The target is a bacterial antibiotic biosynthesis monooxygenase, or possibly one domain of it. The site spans a helical stretch rich in acidic residues, an adjoining loop and a beta strand.

Target sequence: MAKRVTAVARVRARAGAEERVKRACLALVAPSRGEAGCLNYDLHQSADDPALFLFYENWESREDLERHLESKHSVQFDESTAGLLAEPEEVTFWEKLG

The starting binder, an antibody Fv: VH: QVQLQESGPGLVKPSETLSLTCTVSGGSIKIFLIRWGWIRQPPGKGLEWIGSISSFGTTSYNPSLKSRVTISVDTSKNQFSLKMNSMTAADTAVYYCAREDYVIYGGRLDRNSLYVAYWGQGTLVTVSS VL: QSALTQPPSVSGAPGQRVAISCTGSSANIGGGNYVHWYQQLPRTAPKLLIYGNNKRPSGVPDRFSGSQSGTSASLVITGLQPEDEADYFCQSFQGSGRRLVFGTGTKVTVL

A model of the two together, with the target as the first chain:
Amino acid sequence: MAKRVTAVARVRARAGAEERVKRACLALVAPSRGEAGCLNYDLHQSADDPALFLFYENWESREDLERHLESKHSVQFDESTAGLLAEPEEVTFWEKLG
Amino acid sequence: QVQLQESGPGLVKPSETLSLTCTVSGGSIKIFLIRWGWIRQPPGKGLEWIGSISSFGTTSYNPSLKSRVTISVDTSKNQFSLKMNSMTAADTAVYYCAREDYVIYGGRLDRNSLYVAYWGQGTLVTVSS
Amino acid sequence: QSALTQPPSVSGAPGQRVAISCTGSSANIGGGNYVHWYQQLPRTAPKLLIYGNNKRPSGVPDRFSGSQSGTSASLVITGLQPEDEADYFCQSFQGSGRRLVFGTGTKVTVL
Repeated sequence: MAKRVTAVARVRARAGAEERVKRACLALVAPSRGEAGCLNYDLHQSADDPALFLFYENWESREDLERHLESKHSVQFDESTAGLLAEPEEVTFWEKLG
Repeated sequence: QVQLQESGPGLVKPSETLSLTCTVSGGSIKIFLIRWGWIRQPPGKGLEWIGSISSFGTTSYNPSLKSRVTISVDTSKNQFSLKMNSMTAADTAVYYCAREDYVIYGGRLDRNSLYVAYWGQGTLVTVSS
Repeated sequence: QSALTQPPSVSGAPGQRVAISCTGSSANIGGGNYVHWYQQLPRTAPKLLIYGNNKRPSGVPDRFSGSQSGTSASLVITGLQPEDEADYFCQSFQGSGRRLVFGTGTKVTVL
């Protein structure tokens, strides 16, 4: 049985690019929710920093998550945000304990 | 400890198809967030990335070669392969198989970070009539 | 037709410092894309030298260092030694982080 995985992705826009990055992040939500193995895909904006965005995601397997990271819409996100991020997008992986 | 070894013909006739296999030893080919790639180097020249494949079959290709390249993976044999159609003299090169890793720092993955962690020894493929 | 340009050659005497540039654009080096470096000794496969702009894998001497600024990157070799005579390639990305692109290559000659 495949083991479920939680992913947390952190995206920080450069000064002046906040709205463009927000739109690019929002564009990921519907296609990602439609992927096989996606349990949830939720976009957040930091309460304290309007340039910081966070995805909270749960996937049926690591294989499903890896397929998502290589999907057409993920590639389009990378291309549309090229030059707009203050730092590289960070992804961390978690196992739900409770 | 992971080792990559190319195998296949060293001589290919023009217009024919090149078929190379990379055998992975010292570890499984089925690893989370690892891509398996092919890179070539014409004699005396630089490096050209051909493409890569994940362990579950997702490919990425160099757009200039995409129309004639297929990369596949066979996890049961711990191998991945390159097929390149319509070979010409310009395709004469040393072909390397490769393992591509992401930069991971403190448990965090940086998305735009793939690098070639391990290279095969390379195999010379000559296209000659 | 690499998007990443390196000088064709650099040279130095033993003990000297040499620097190798890797010049790109916002579509490859700039904007959060990493630069990696490979050393290729004569008649051998390349091997990883620097990754993540400035990180050395185990076994690579600290006389090798990398940096990135704007749309360019640099590999510096201090205390140049005869065994450093090799070809050096930078690598970054074309478009997405899954399309690797290599620099044009630099031959380092030790005088």

All structures here are computed, and the effect of each edit is inferred from those predictions rather than measured. Numbering is sequential along each chain. Binder residues are marked VH or VL, and unmarked residues belong to the target. The parent is the best design so far.

## Variant 1

VH Ile34 grazes Glu66, VH Leu109 packs against Val91 and Phe93, and VH Arg111 forms salt bridges with Asp78 and Glu89. What follows from VH Ile34 to Asn, VH Leu109 to Phe and VH Arg111 to Glu?

Predicted binding is far weaker, and no reliable pose emerges. The two target acids probably repel the new glutamate, though any of the edits could contribute.

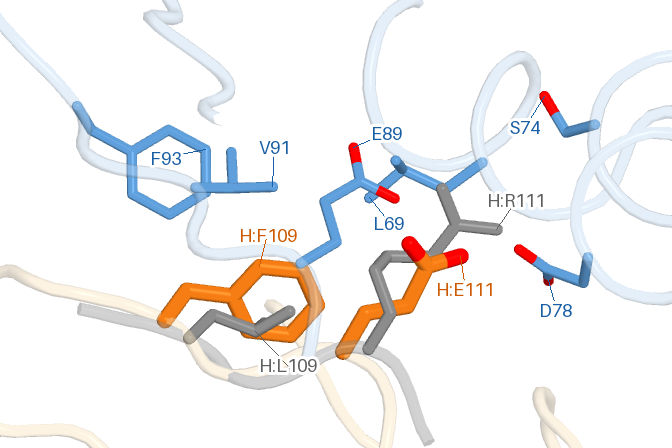
VH Arg111 to Glu and VH Leu109 to Phe near Asp78, Glu89, Val91 and Phe93, with old side chains gray, new ones orange and target residues blue. Dashes in these pictures mark polar contacts in a single prediction; the discussion ignores those that don't recur across predictions.

## Variant 2

VH Phe32 rests on Arg62, Glu66 and Phe93, VH Leu109 covers Val91 and Phe93, and VL Ser96 brushes Glu79. How do VH Phe32 to Ser, VH Leu109 to Asp and VL Ser96 to Tyr fare?

They bring a large predicted loss, leaving the binder's placement uncertain. Stripping two hydrophobic partners from Phe93 is a plausible cause.

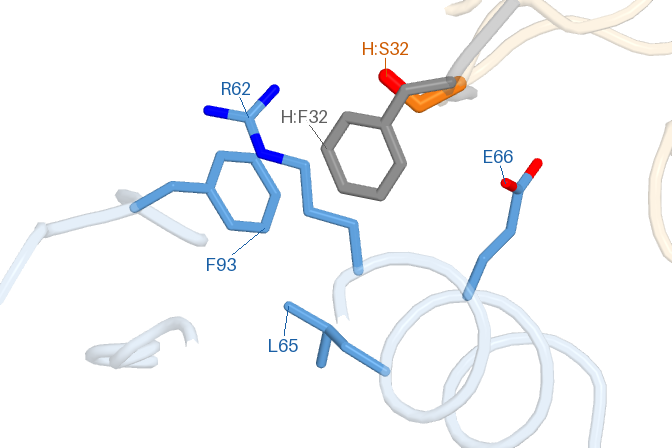
VH Phe32 to Ser, overlaid on the parent's pose, near Arg62, Glu66 and Phe93.

## Variant 3

VH Gly107 just reaches Thr92, while VH Arg111 touches Leu69 and pairs with Asp78 and Glu89. What do VH Gly107 to Val and VH Arg111 to Phe do?

This variant is a poorer predicted binder. VH Val107 packs against Thr92. VH Phe111 lies against Asp78 and keeps a backbone hydrogen bond to Glu89, but loses the salt bridges and the Leu69 contact. A rigid ring may fit here less well than a flexible chain.

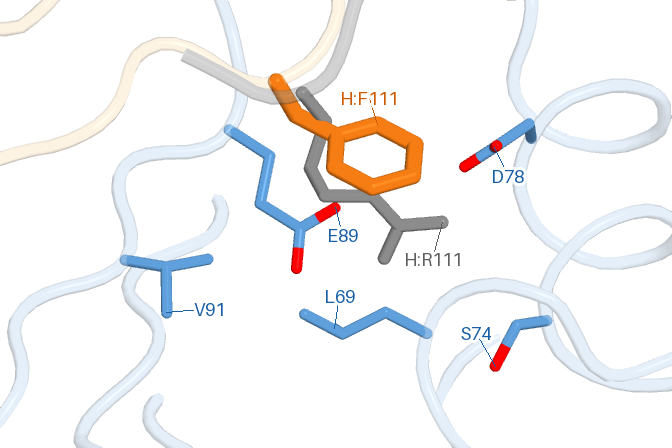
VH Arg111 to Phe among Leu69, Asp78, Glu89 and Val91.

## Variant 4

VH Ser55 has no steady partner, and VL Gly32 skims Pro88. What comes of VH Ser55 to Arg with VL Gly32 to Trp?

The modelled interface improves, and both edits carry forward. VH Arg55 forms a salt bridge with Glu66, VL Trp32 leans on Ala82, and the VL Gly30 backbone bonds to Arg14. Charge matching at the acidic helix and added packing at the loop may both help.

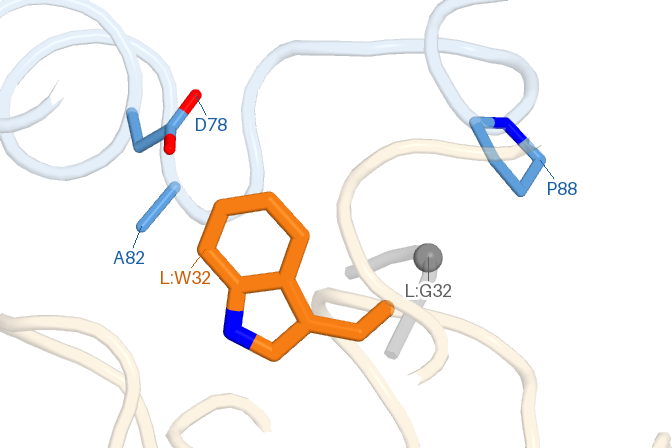
VL Gly32 to Trp near Asp78, Ala82 and Pro88.

## Variant 5

VH Leu109 sits on Val91 and Phe93, VL Gly97 grazes Val75 and Glu79, and VL Arg98 pairs with Glu70 and Asp78. What happens with VH Leu109 to Lys, VL Gly97 to Asn and VL Arg98 to Val?

The predicted effect is strongly negative, with no dependable pose. Likely costs are a charge on a hydrophobic patch and the removal of two salt bridges.

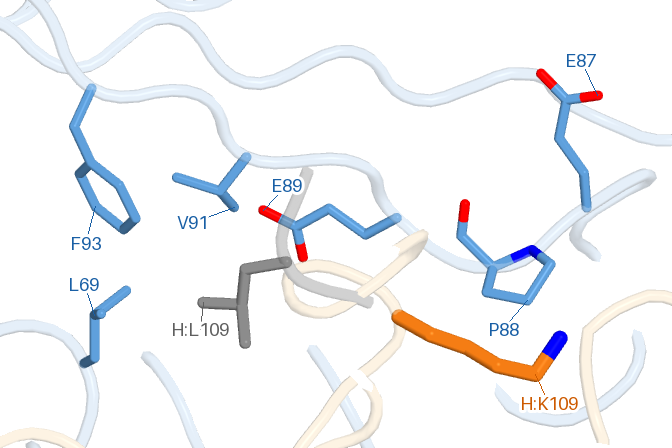
VH Leu109 to Lys, overlaid on the parent's pose, near Leu69, Val91 and Phe93.

## Variant 6

Besides its salt bridges, VH Arg111 packs against Leu69, Glu89 and Val91 and bonds backbone to backbone with Glu89. What does VH Arg111 to Asn do alone?

Predicted binding is much weaker. The asparagine hydrogen-bonds to Asp78 and Glu89, but the packing, salt bridges and backbone pairing disappear. A short polar side chain apparently cannot fill this partly hydrophobic space.

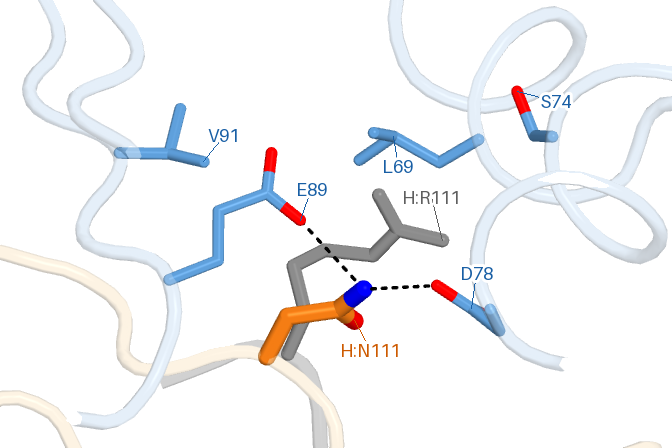
VH Arg111 to Asn among Leu69, Asp78, Glu89 and Val91.

## Variant 7

VH Leu33 touches Phe93 and bonds to Glu66 through its backbone, while VH Phe56 lies across Glu63, Glu66 and Arg67. How do VH Leu33 to Phe and VH Phe56 to Lys turn out?

The modelled interface deteriorates sharply, and the binder cannot be placed with confidence. The new ring may crowd Phe93, or lysine may be a poor substitute for a flat surface against the helix, despite the nearby acids.

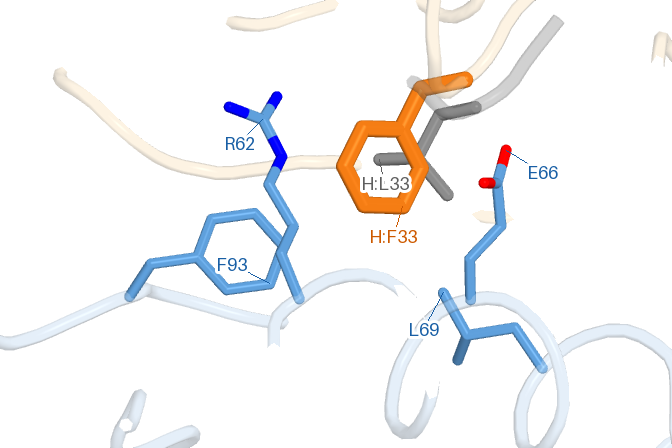
VH Leu33 to Phe near Glu66, Leu69 and Phe93.

## Variant 8

VH Arg108 lies along Glu90 and Thr92 on the strand. What is the effect of VH Arg108 to His?

It is a predicted loss. Histidine keeps both contacts and adds a hydrogen bond to Glu90, so the local contacts do not explain the result. Farther away, VL Arg98 loses its salt bridge with Glu70.

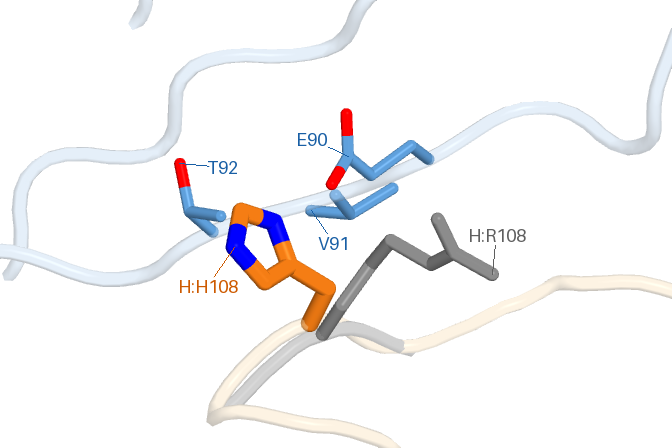
VH Arg108 to His beside Glu90, Val91 and Thr92.

## Variant 9

VH Phe32 contacts Arg62, Glu66 and Phe93, while VH Arg108 and VH Leu109 cover the strand from Glu90 through Phe93. What results from VH Phe32 to Lys, VH Arg108 to Asn and VH Leu109 to Phe?

Predicted binding is weaker. VH Lys32 only brushes Glu66, and VH Asn108 retains just Thr92. VH Phe109 keeps the leucine's contacts and adds Leu69, suggesting that the cost lies in packing lost at the other two positions.

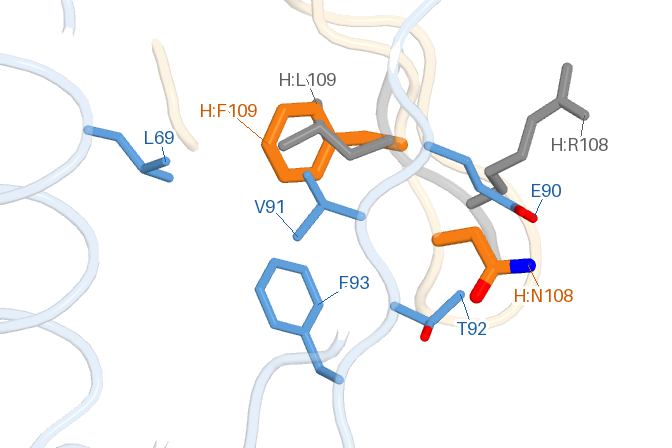
VH Leu109 to Phe and VH Arg108 to Asn near Leu69, Glu90, Thr92 and Phe93.

## Variant 10

VH Phe32 spans Arg62, Glu66 and Phe93, VH Thr58 meets Glu70, and VL Gly31 skims Gly83. Where do VH Phe32 to Glu, VH Thr58 to His and VL Gly31 to Thr lead?

The result is a much poorer predicted binder. VH Glu32 gains a salt bridge with Arg62 but leaves Phe93 and sits close to Glu66. VH His58 hydrogen-bonds to Glu70, VL Thr31 grazes Leu85, and VH Arg111 loses its backbone bond to Glu89. Repulsion and lost contacts probably outweigh the new polar bonds.

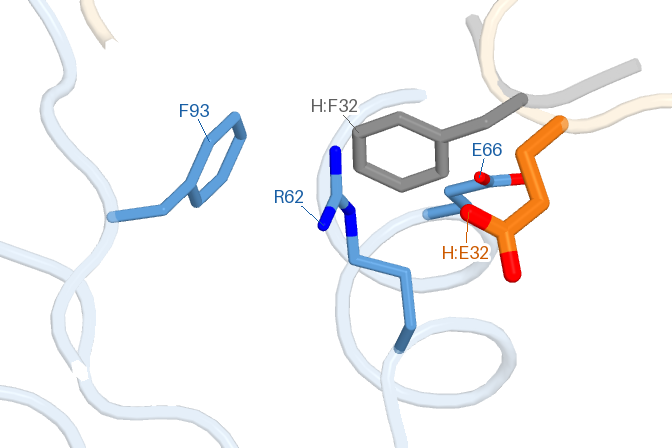
VH Phe32 to Glu beside Arg62, Glu66 and Phe93.

## Variant 11

VH Phe32 and VH Leu33 both contact Glu66 and Phe93, and the former also reaches Arg62. What about VH Phe32 to Trp with VH Leu33 to Gly?

The predicted effect is negative. VH Trp32 trades Arg62 for Leu69, VH Gly33 makes no lasting contact, and VH Leu109 stops packing against Val91. The larger ring seemingly cannot make up for its missing neighbour, and glycine may loosen the loop.

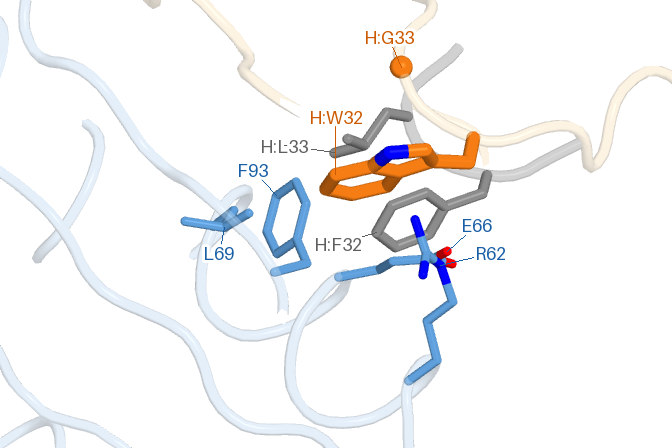
VH Phe32 to Trp and VH Leu33 to Gly near Arg62, Glu66, Leu69 and Phe93.

## Variant 12

VL Gly95, in CDR-L3, makes only glancing contact with Ala82. How does VL Gly95 to Leu fare?

Predicted binding is stronger, and this variant becomes the parent. The leucine packs against Asp78, probably filling space that glycine leaves empty. Elsewhere, VH Ser54 and VH Thr58 gain hydrogen bonds to Glu70, although the VL contacts with Arg14 and Ala82 from variant 4 lapse.

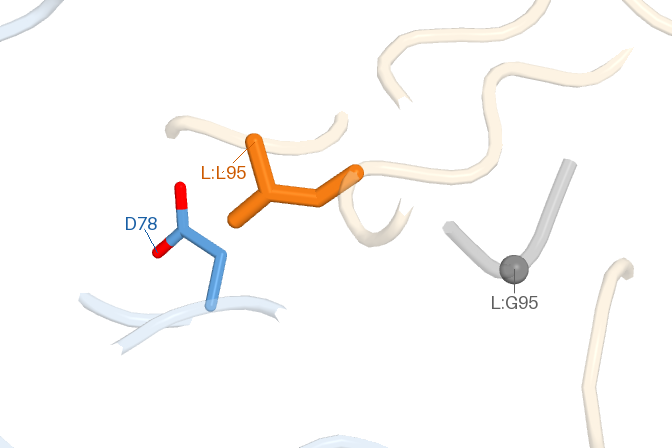
VL Gly95 to Leu beside Asp78, with the earlier binder overlaid on the variant's pose.

## Variant 13

VH Leu109 rests on Val91 and Phe93, and VL Leu95 on Asp78. What follows from VH Leu109 to Arg and VL Leu95 to Ile?

The predicted loss is large, and no trustworthy pose remains. Every charged replacement of VH Leu109 ends this way, suggesting a need for a nonpolar side chain, although each comes with other edits.

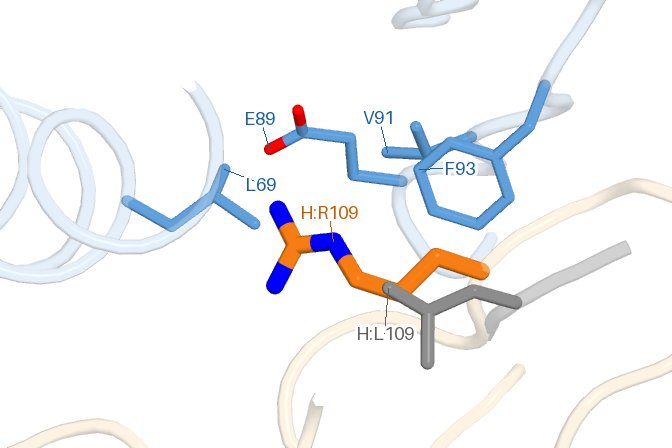
VH Leu109 to Arg, overlaid on the parent's pose, near Leu69, Val91 and Phe93.

## Variant 14

VH Gly107 skims the strand, VH Asp110 sits near the like-charged Glu90, and VH Arg111 pairs with Asp78 and Glu89 while touching Val91. What do VH Gly107 to Asp, VH Asp110 to Ile and VH Arg111 to Leu do?

Together they give a predicted gain, and all three carry forward. VH Asp107 makes little contact, while VH Ile110 packs against Pro88 and Glu90. VH Leu111 nestles against Leu69, Glu89 and Val91 and keeps the backbone bond to Glu89. Relief of repulsion and added nonpolar packing plausibly outweigh the lost salt bridges, though no single edit can be credited.

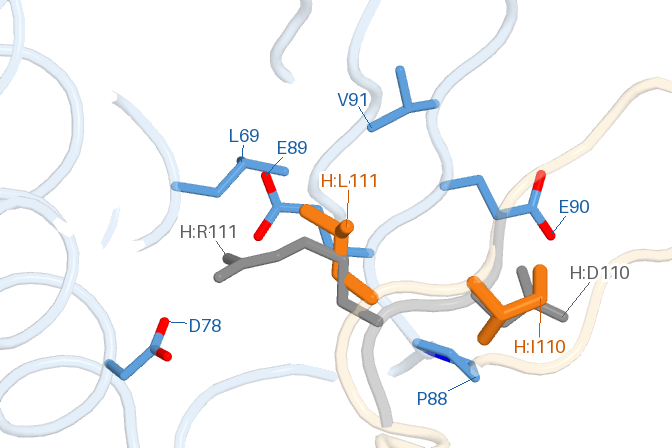
VH Arg111 to Leu and VH Asp110 to Ile near Leu69, Pro88, Glu89, Glu90 and Val91.

## Variant 15

VH Ser60 has no consistent contact, and VL Asn33 just reaches Pro88. What comes of VH Ser60 to Tyr and VL Asn33 to Tyr?

Predicted binding is about the same, so the parent stays. VH Tyr60 brushes Glu70 and Val75, and VL Tyr33 finds no steady partner. Both rings seem too peripheral to matter much.

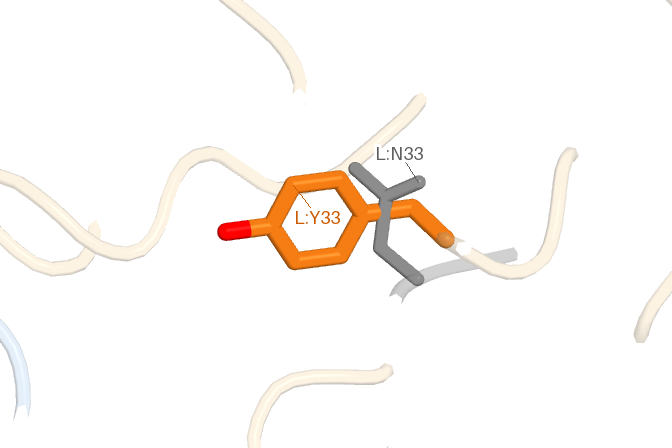
VL Asn33 to Tyr, with no target residue close enough to draw.

## Variant 16

VH Arg55 forms a salt bridge with Glu66, and VH Phe56 covers Glu63, Glu66 and Arg67. How do VH Arg55 to Tyr and VH Phe56 to Asn turn out?

The modelled interface deteriorates greatly. VH Tyr55 hydrogen-bonds to Glu63, and VH Asn56 touches Glu63 and bonds to Glu66, while VH Ser54 and VH Thr58 lose their bonds to Glu70. The new neutral bonds probably cannot replace a charge pair and a broad aromatic contact.

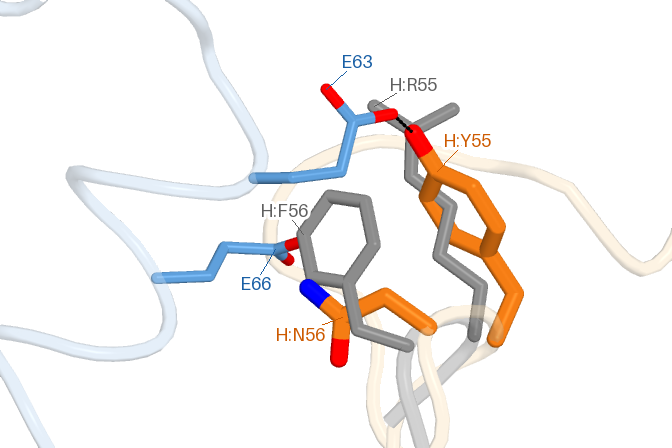
VH Phe56 to Asn and VH Arg55 to Tyr beside Glu63 and Glu66, with the parent overlaid on the variant's pose.

## What the target wants

The best design is variant 14, a far better predicted binder than the start. It carries VH Ser55 to Arg, VH Gly107 to Asp, VH Asp110 to Ile, VH Arg111 to Leu, VL Gly32 to Trp and VL Gly95 to Leu.

Final sequence: VH: QVQLQESGPGLVKPSETLSLTCTVSGGSIKIFLIRWGWIRQPPGKGLEWIGSISRFGTTSYNPSLKSRVTISVDTSKNQFSLKMNSMTAADTAVYYCAREDYVIYGDRLILNSLYVAYWGQGTLVTVSS VL: QSALTQPPSVSGAPGQRVAISCTGSSANIGGWNYVHWYQQLPRTAPKLLIYGNNKRPSGVPDRFSGSQSGTSASLVITGLQPEDEADYFCQSFQLSGRRLVFGTGTKVTVL

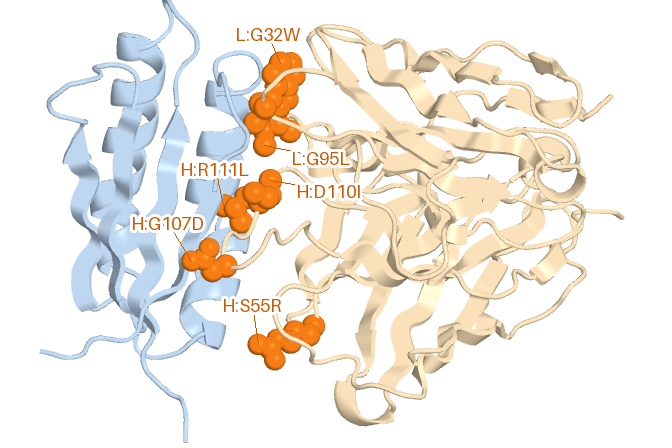
The whole final complex, with the target pale blue, the binder pale orange and side chains that differ from the start as orange spheres.

Along the strand and the loop before it, the predictions favor a CDR-H3 that pairs its backbone with Glu89 and Val91 and presents nonpolar side chains at VH 109, 110 and 111. Arginine is preferred over histidine at VH 108.

At the acidic helical stretch, they favor phenylalanine at VH 32 and VH 56, supported by arginines at VH 35, VH 55 and VL 98 that pair with Glu70, Glu66 and Asp78. Leucine at VL 95, and possibly tryptophan at VL 32, adds useful packing.

The predictions argue against charge at VH 109, a short polar residue at VH 111, and giving up the rings at VH 32 and VH 56, though much of this evidence comes from combined edits. Even on this acidic site, new polar bonds seem a poor trade for lost packing.